A nanobody interface on a bacterial SnoaL-like protein

A lone tryptophan, set in a loop amid methionines and other nonpolar residues, marks the site considered here on a bacterial SnoaL-like domain-containing protein.

The target sequence is: MTETTTSQTDHPALIASRASQSAASGKRKEEWLNLFAEDGWVEDPVGPSGFDPEGKGHHGREAISKFYDMTIANTDSLEFIIDDQLQCGQEVVNIGRIRTVMAGAQIDAEGVFVYRVNDEGKLQSLRAFWEVERAMKTLVKL

The starting nanobody sequence is: EVQLVESGGGVVQPGGSLRLSCVASRIGFLSYLTAWYRQTPGNQRDWLATITKSGETHYADSVKGRFTVSRDNAKNTVYLQMNSLRPEDTALYYCRDFGTPYWGQGTLVTVSS

However plausible they seem, all structures and binding effects below are computed, not measured. Numbering runs sequentially along each chain and follows no antibody scheme. Each trial is compared with the parent sequence, the best design so far, and only predicted improvements are carried forward.

The first trial changes binder threonine 52 to methionine in CDR2, where the threonine grazes target Leu139. The predicted verdict is much weaker binding. The variant cannot be placed reliably on the target, perhaps because the longer side chain lacks room.

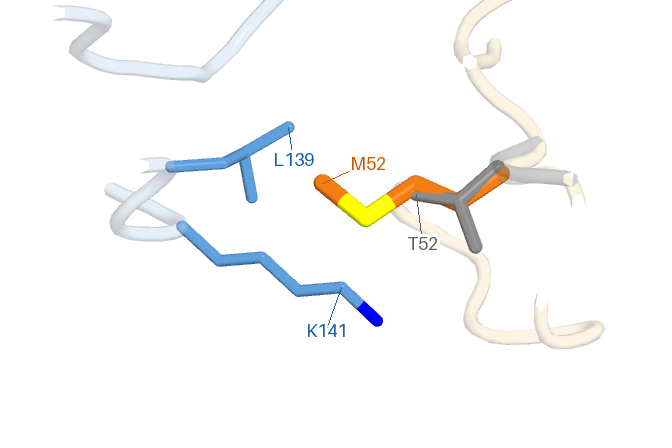
Threonine 52 to methionine, laid onto the parent pose, with the old side chain gray, the new one orange and target Leu139 and Lys141 blue. The close-ups each come from a single predicted structure, whose polar contacts are dashed; the discussion ignores those that don't recur across predictions.

In CDR1, leucine 30 to threonine replaces a residue with no persistent target contact. In short, binding is likely better, and Thr30 enters the parent sequence. The smaller, more polar threonine makes no lasting contact either, so the contacts leave this gain unexplained.

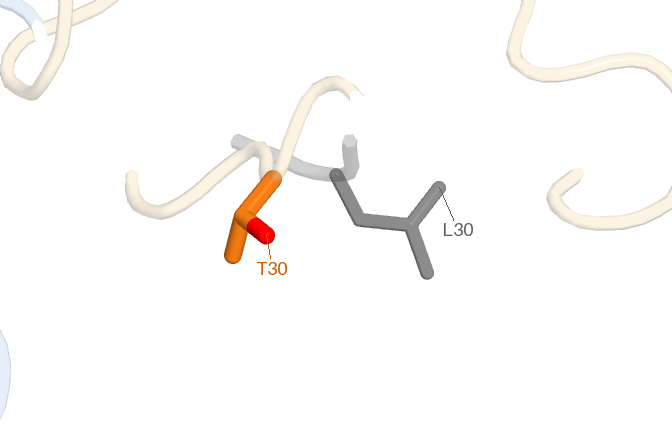
Leucine 30 to threonine, with no target residue near enough to draw.

Tyrosine 102 to leucine removes a CDR3 residue that hydrogen bonds to the backbone of target Phe51 and rests against Met70. Set against the parent sequence, the variant is predicted to be far inferior. No dependable binding arrangement emerges, suggesting that nonpolar bulk cannot substitute for the ring and its hydroxyl.

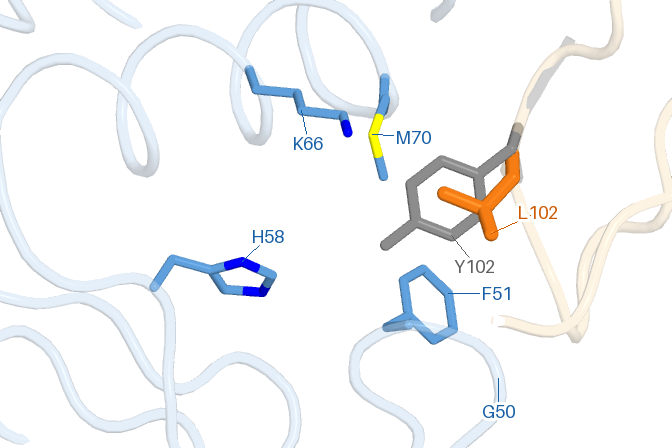
Tyrosine 102 to leucine beside target Gly50, Phe51, His58, Lys66 and Met70.

The next mutation is tyrosine 32 to arginine in CDR1, where the ring lies against target Val132, Glu133 and Met136. In essence, it pushes predicted binding sharply downward, leaving the complex uncertain. Although arginine might pair with Glu133, this helical patch appears to prefer a broad ring to a flexible, charged chain.

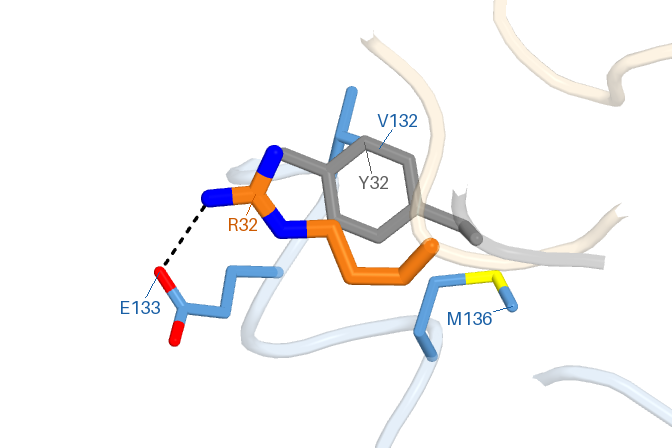
Tyrosine 32 to arginine beside target Val132, Glu133 and Met136.

Threonine 50 to aspartate alters a CDR2 residue that hydrogen bonds to the backbone of target Ala103. With this mutation, the binder likely ranks far below the parent sequence. It has no convincing placement, possibly because aspartate cannot donate a side-chain hydrogen bond and its charge is costly to bury.

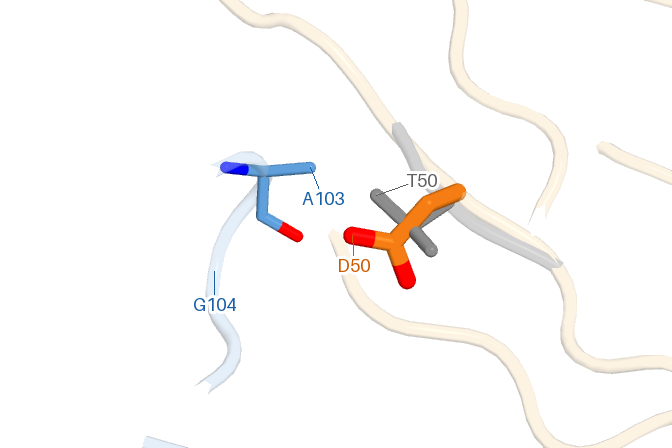
Threonine 50 to aspartate, laid onto the parent pose near target Ala103 and Gly104.

Binder tyrosine 102 to phenylalanine removes only the hydroxyl from the residue that meets target Met70 and the Phe51 backbone. The computed verdict is weaker binding. Phenylalanine holds no stable contact, so the hydroxyl probably anchors the ring. The loss is milder than with leucine, suggesting that the ring also has some value of its own.

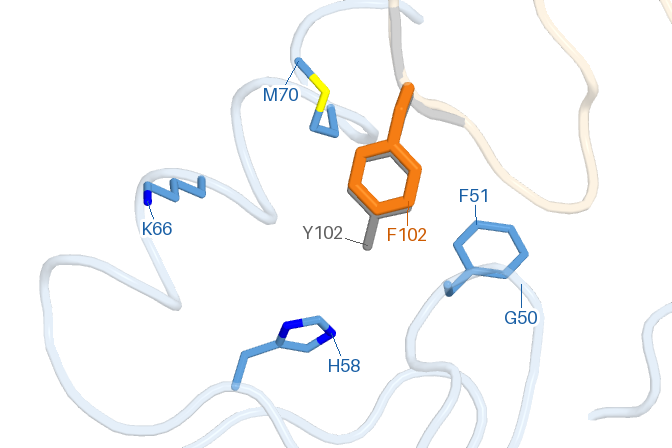
Tyrosine 102 to phenylalanine beside target Gly50, Phe51, His58, Lys66 and Met70.

Binder threonine 50 to valine puts a methyl in place of the hydroxyl at the contact with the target's Ala103 backbone. Put briefly, binding is likely much worse, and the binder's position becomes uncertain. Since valine is uncharged and nearly matches threonine in shape, the missing hydrogen bond is the simplest inference.

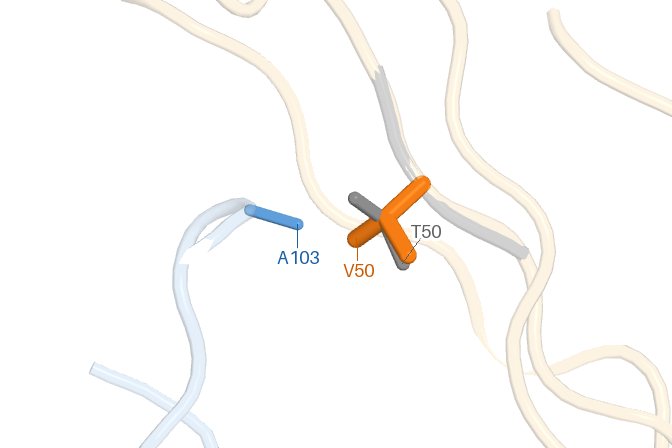
Threonine 50 to valine, laid onto the parent pose near target Ala103.

Also in CDR2, histidine 58 to isoleucine replaces a ring that leans on target Lys141. Compared with the parent sequence, the variant is predicted to be superior, and it is carried forward. Isoleucine keeps the Lys141 contact and adds target Gly104 and Ala105, so its branched hydrocarbon plausibly fits these small residues better. Elsewhere, binder Pro101 reaches target Asp69, while binder Arg96 loses its packing against Asn74.

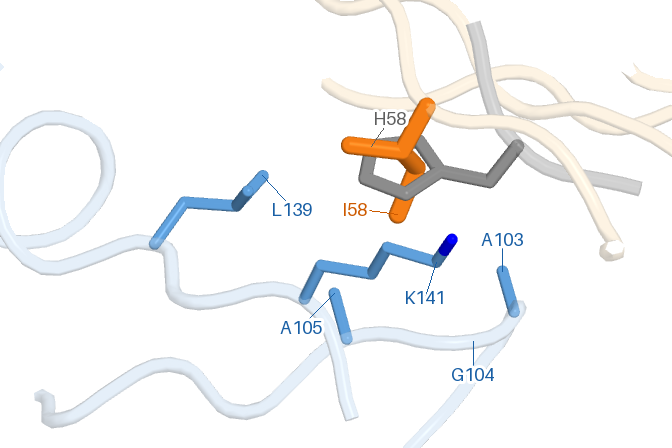
Histidine 58 to isoleucine among target Ala103, Gly104, Ala105, Leu139 and Lys141.

Arginine 96 to serine shortens a CDR3 residue that hydrogen bonds to target Asn74. In effect, predicted binding moves in neither direction. Serine has no regular partner and the binder shifts, gaining contacts with target Glu133, Leu139 and Ile107 while losing packing at Ala103, Ala105 and Asp69. These changes may offset one another, and Arg96 stays.

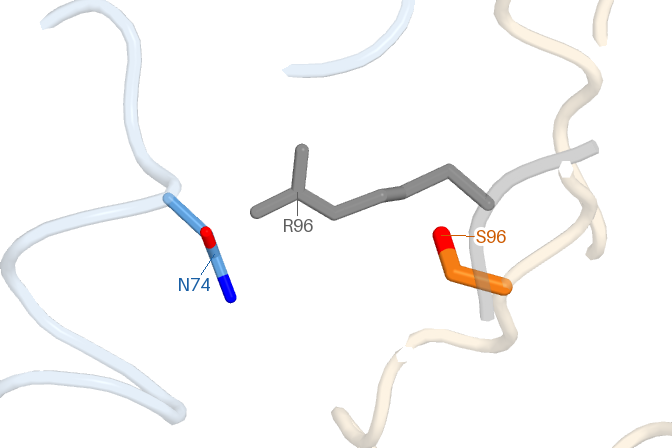
Arginine 96 to serine beside target Asn74.

Binder threonine 52 to serine takes a methyl from a residue that now sits against target Met136. With serine, the binder likely falls below the parent sequence. It only brushes Met136, and together with the methionine result this suggests a space closely sized to threonine.

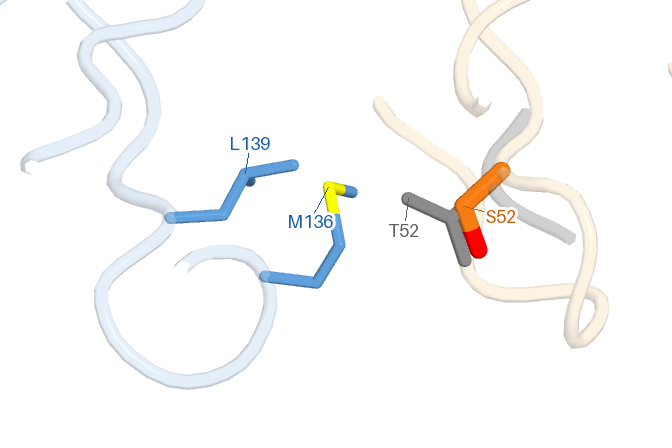
Threonine 52 to serine beside target Met136 and Leu139.

Binder threonine 30 to leucine restores the starting residue where threonine now skims target Gly50. The modelled verdict is poorer binding. Leucine makes no sustained contact, although binder Arg96 regains its packing against Asn74. The preference for threonine thus holds in a second background, still without a clear explanation at the interface.

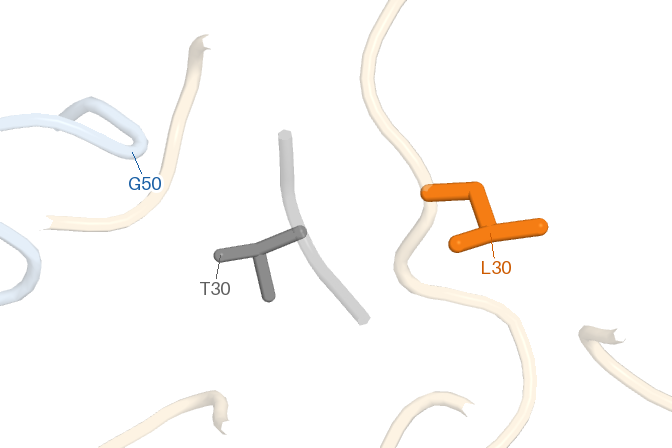
Threonine 30 to leucine near target Gly50.

In CDR3, threonine 100 to serine trims a residue whose backbone hydrogen bonds to target Asn74. In short, binding is likely unchanged, and Thr100 remains. The bond persists, though binder Ile58 loses touch with target Gly104. A bond made through the backbone presumably has little need of the side-chain methyl.

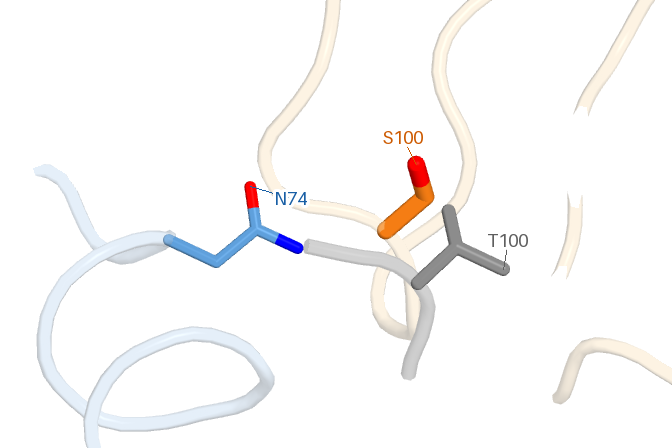
Threonine 100 to serine beside target Asn74.

Binder threonine 50 to lysine replaces a residue that now both nestles against target Ala103 and bonds to its backbone. Set beside the parent sequence, the variant is predicted to be greatly inferior, with no trustworthy pose. Lysine can donate hydrogen bonds, but its length and charge probably rule out this close contact.

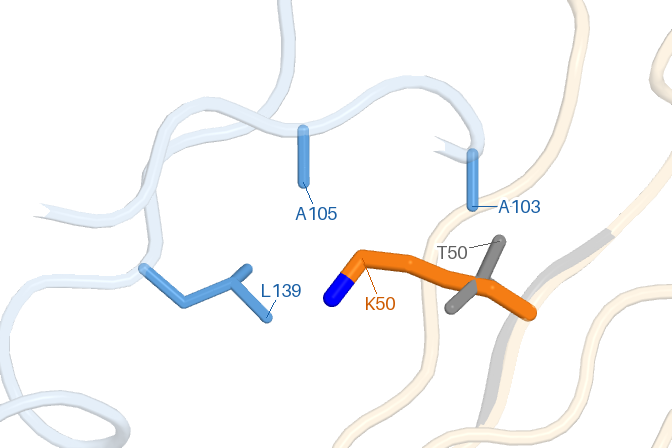
Threonine 50 to lysine, laid onto the parent pose near target Ala103, Ala105 and Leu139.

Binder isoleucine 58 to tyrosine enlarges the residue touching target Gly104, Ala105 and Lys141. Essentially, this drives computed binding steeply downward. Tyrosine meets Leu139 and Lys141 but leaves Gly104 and Ala105. Like histidine, it may be too flat and rigid to settle where isoleucine does, and it is bulkier besides.

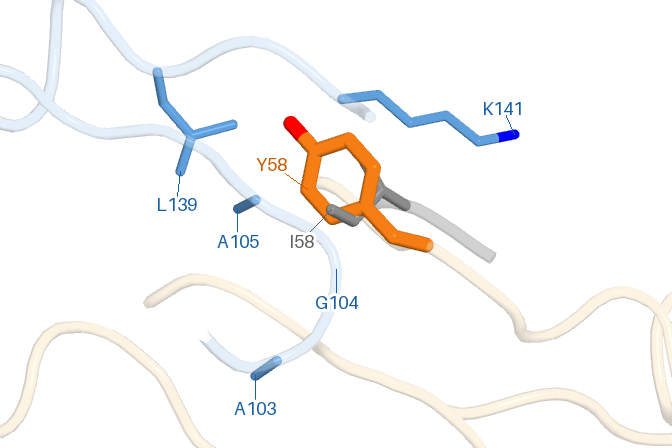
Isoleucine 58 to tyrosine among target Ala103, Gly104, Ala105, Leu139 and Lys141.

Phenylalanine 98 to tyrosine adds a hydroxyl to a CDR3 ring in contact with target Phe51, Asn74 and Met102. With tyrosine, the binder likely ranks alongside the parent sequence, which keeps Phe98. The new ring retains Asn74 and Met102 and trades Phe51 for Ala103, so the hydroxyl seems to be accommodated without benefit.

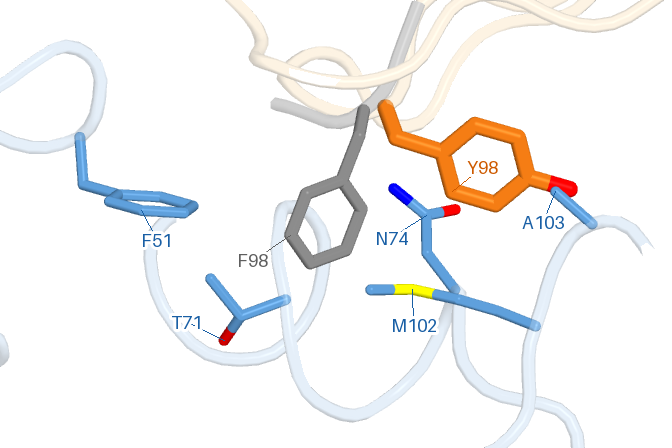
Phenylalanine 98 to tyrosine among target Phe51, Thr71, Asn74, Met102 and Ala103.

Binder arginine 96 to glycine deletes the side chain that bonds to target Asn74. The predicted verdict is a large loss of binding. Glycine has no consistent contact, and the pose moves. Binder Tyr37 reaches target Ala103, binder Asp46 forms a salt bridge with Lys141, and binder Trp47 now bonds to Ala103 through its own backbone. However, Trp47 leaves target Gly104 and binder Tyr32 leaves Met136. Because serine is tolerated here, the likelier cause is glycine loosening the base of CDR3, rather than the loss of charge.

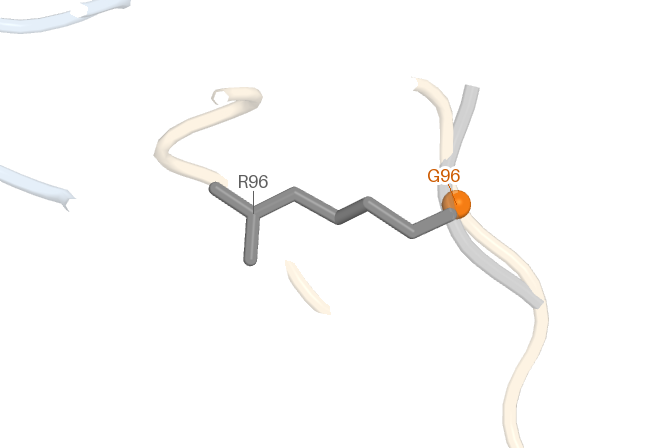
Arginine 96 to glycine, with the old binder laid onto the new pose and no target residue near enough to draw.

Glycine 99 to phenylalanine adds a ring to CDR3 where the glycine makes only glancing contact with target Met70. Put briefly, binding is likely better, and Phe99 joins the parent sequence. In a shifted pose, the ring lies among target Phe51, Ile107, Trp130, Val132 and Met136, and burying this nonpolar surface probably drives the gain. Binder Tyr32 also picks up target Glu133, and binder Pro101 leaves Asp69. Binder Arg96 moves its hydrogen bond from Asn74 to the Met70 backbone while resting against Asn74.

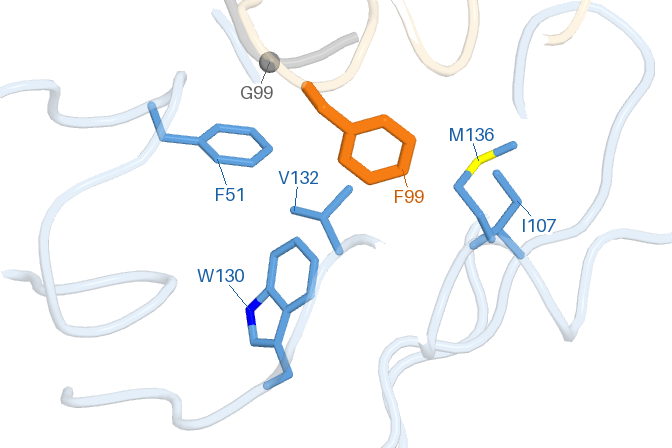
Glycine 99 to phenylalanine, with the old binder laid onto the new pose among target Phe51, Ile107, Trp130, Val132 and Met136.

In CDR1, leucine 33 to asparagine replaces a residue lying against target Met102 and Met136. With asparagine, the binder likely ranks far beneath the parent sequence. It adopts a different pose, in which Asn33 only grazes target Val132, Glu133 and Met136. A polar amide, though similar in size, is presumably a poor partner for the methionines.

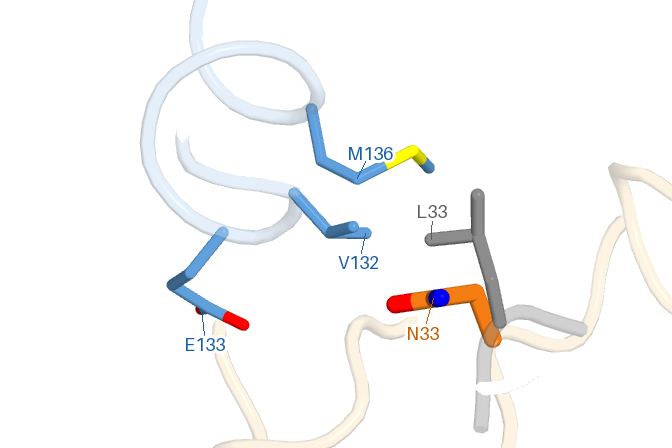
Leucine 33 to asparagine, with the old binder laid onto the new pose near target Val132, Glu133 and Met136.

The best design combines leucine 30 to threonine, histidine 58 to isoleucine and glycine 99 to phenylalanine. It is predicted to bind far better than the starting nanobody, and its interface is modelled with confidence.

Its sequence is: EVQLVESGGGVVQPGGSLRLSCVASRIGFTSYLTAWYRQTPGNQRDWLATITKSGETIYADSVKGRFTVSRDNAKNTVYLQMNSLRPEDTALYYCRDFFTPYWGQGTLVTVSS

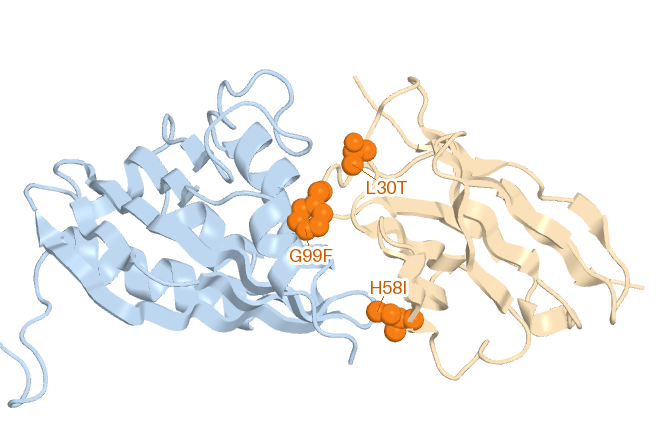
The final complex, with the target pale blue, the binder pale orange and the changed side chains Thr30, Ile58 and Phe99 as orange spheres.

The predictions favor a binder that covers the target's nonpolar surface with well-fitted side chains. Phenylalanine at binder position 99 reaches the cluster around target Trp130, leucine at 33 meets Met102 and Met136, and tyrosine at 32 covers the helix at Val132. Branched isoleucine at 58 suits target Gly104 and Ala105 better than either ring tried. Polar groups appear to matter at particular points: threonine at 50 bonds to the target's Ala103 backbone, and tyrosine is preferred at 102, although its bond to Phe51 is absent from the final model. Threonine is also favored at 52, apparently for size, and at 30, for reasons that remain unclear.

In the backgrounds tried, the predictions tolerate serine at binder position 96 or 100 and tyrosine at 98. They weigh most heavily against charge at 32 or 50, valine at 50, asparagine at 33, leucine at 102, methionine at 52, tyrosine at 58 and glycine at 96.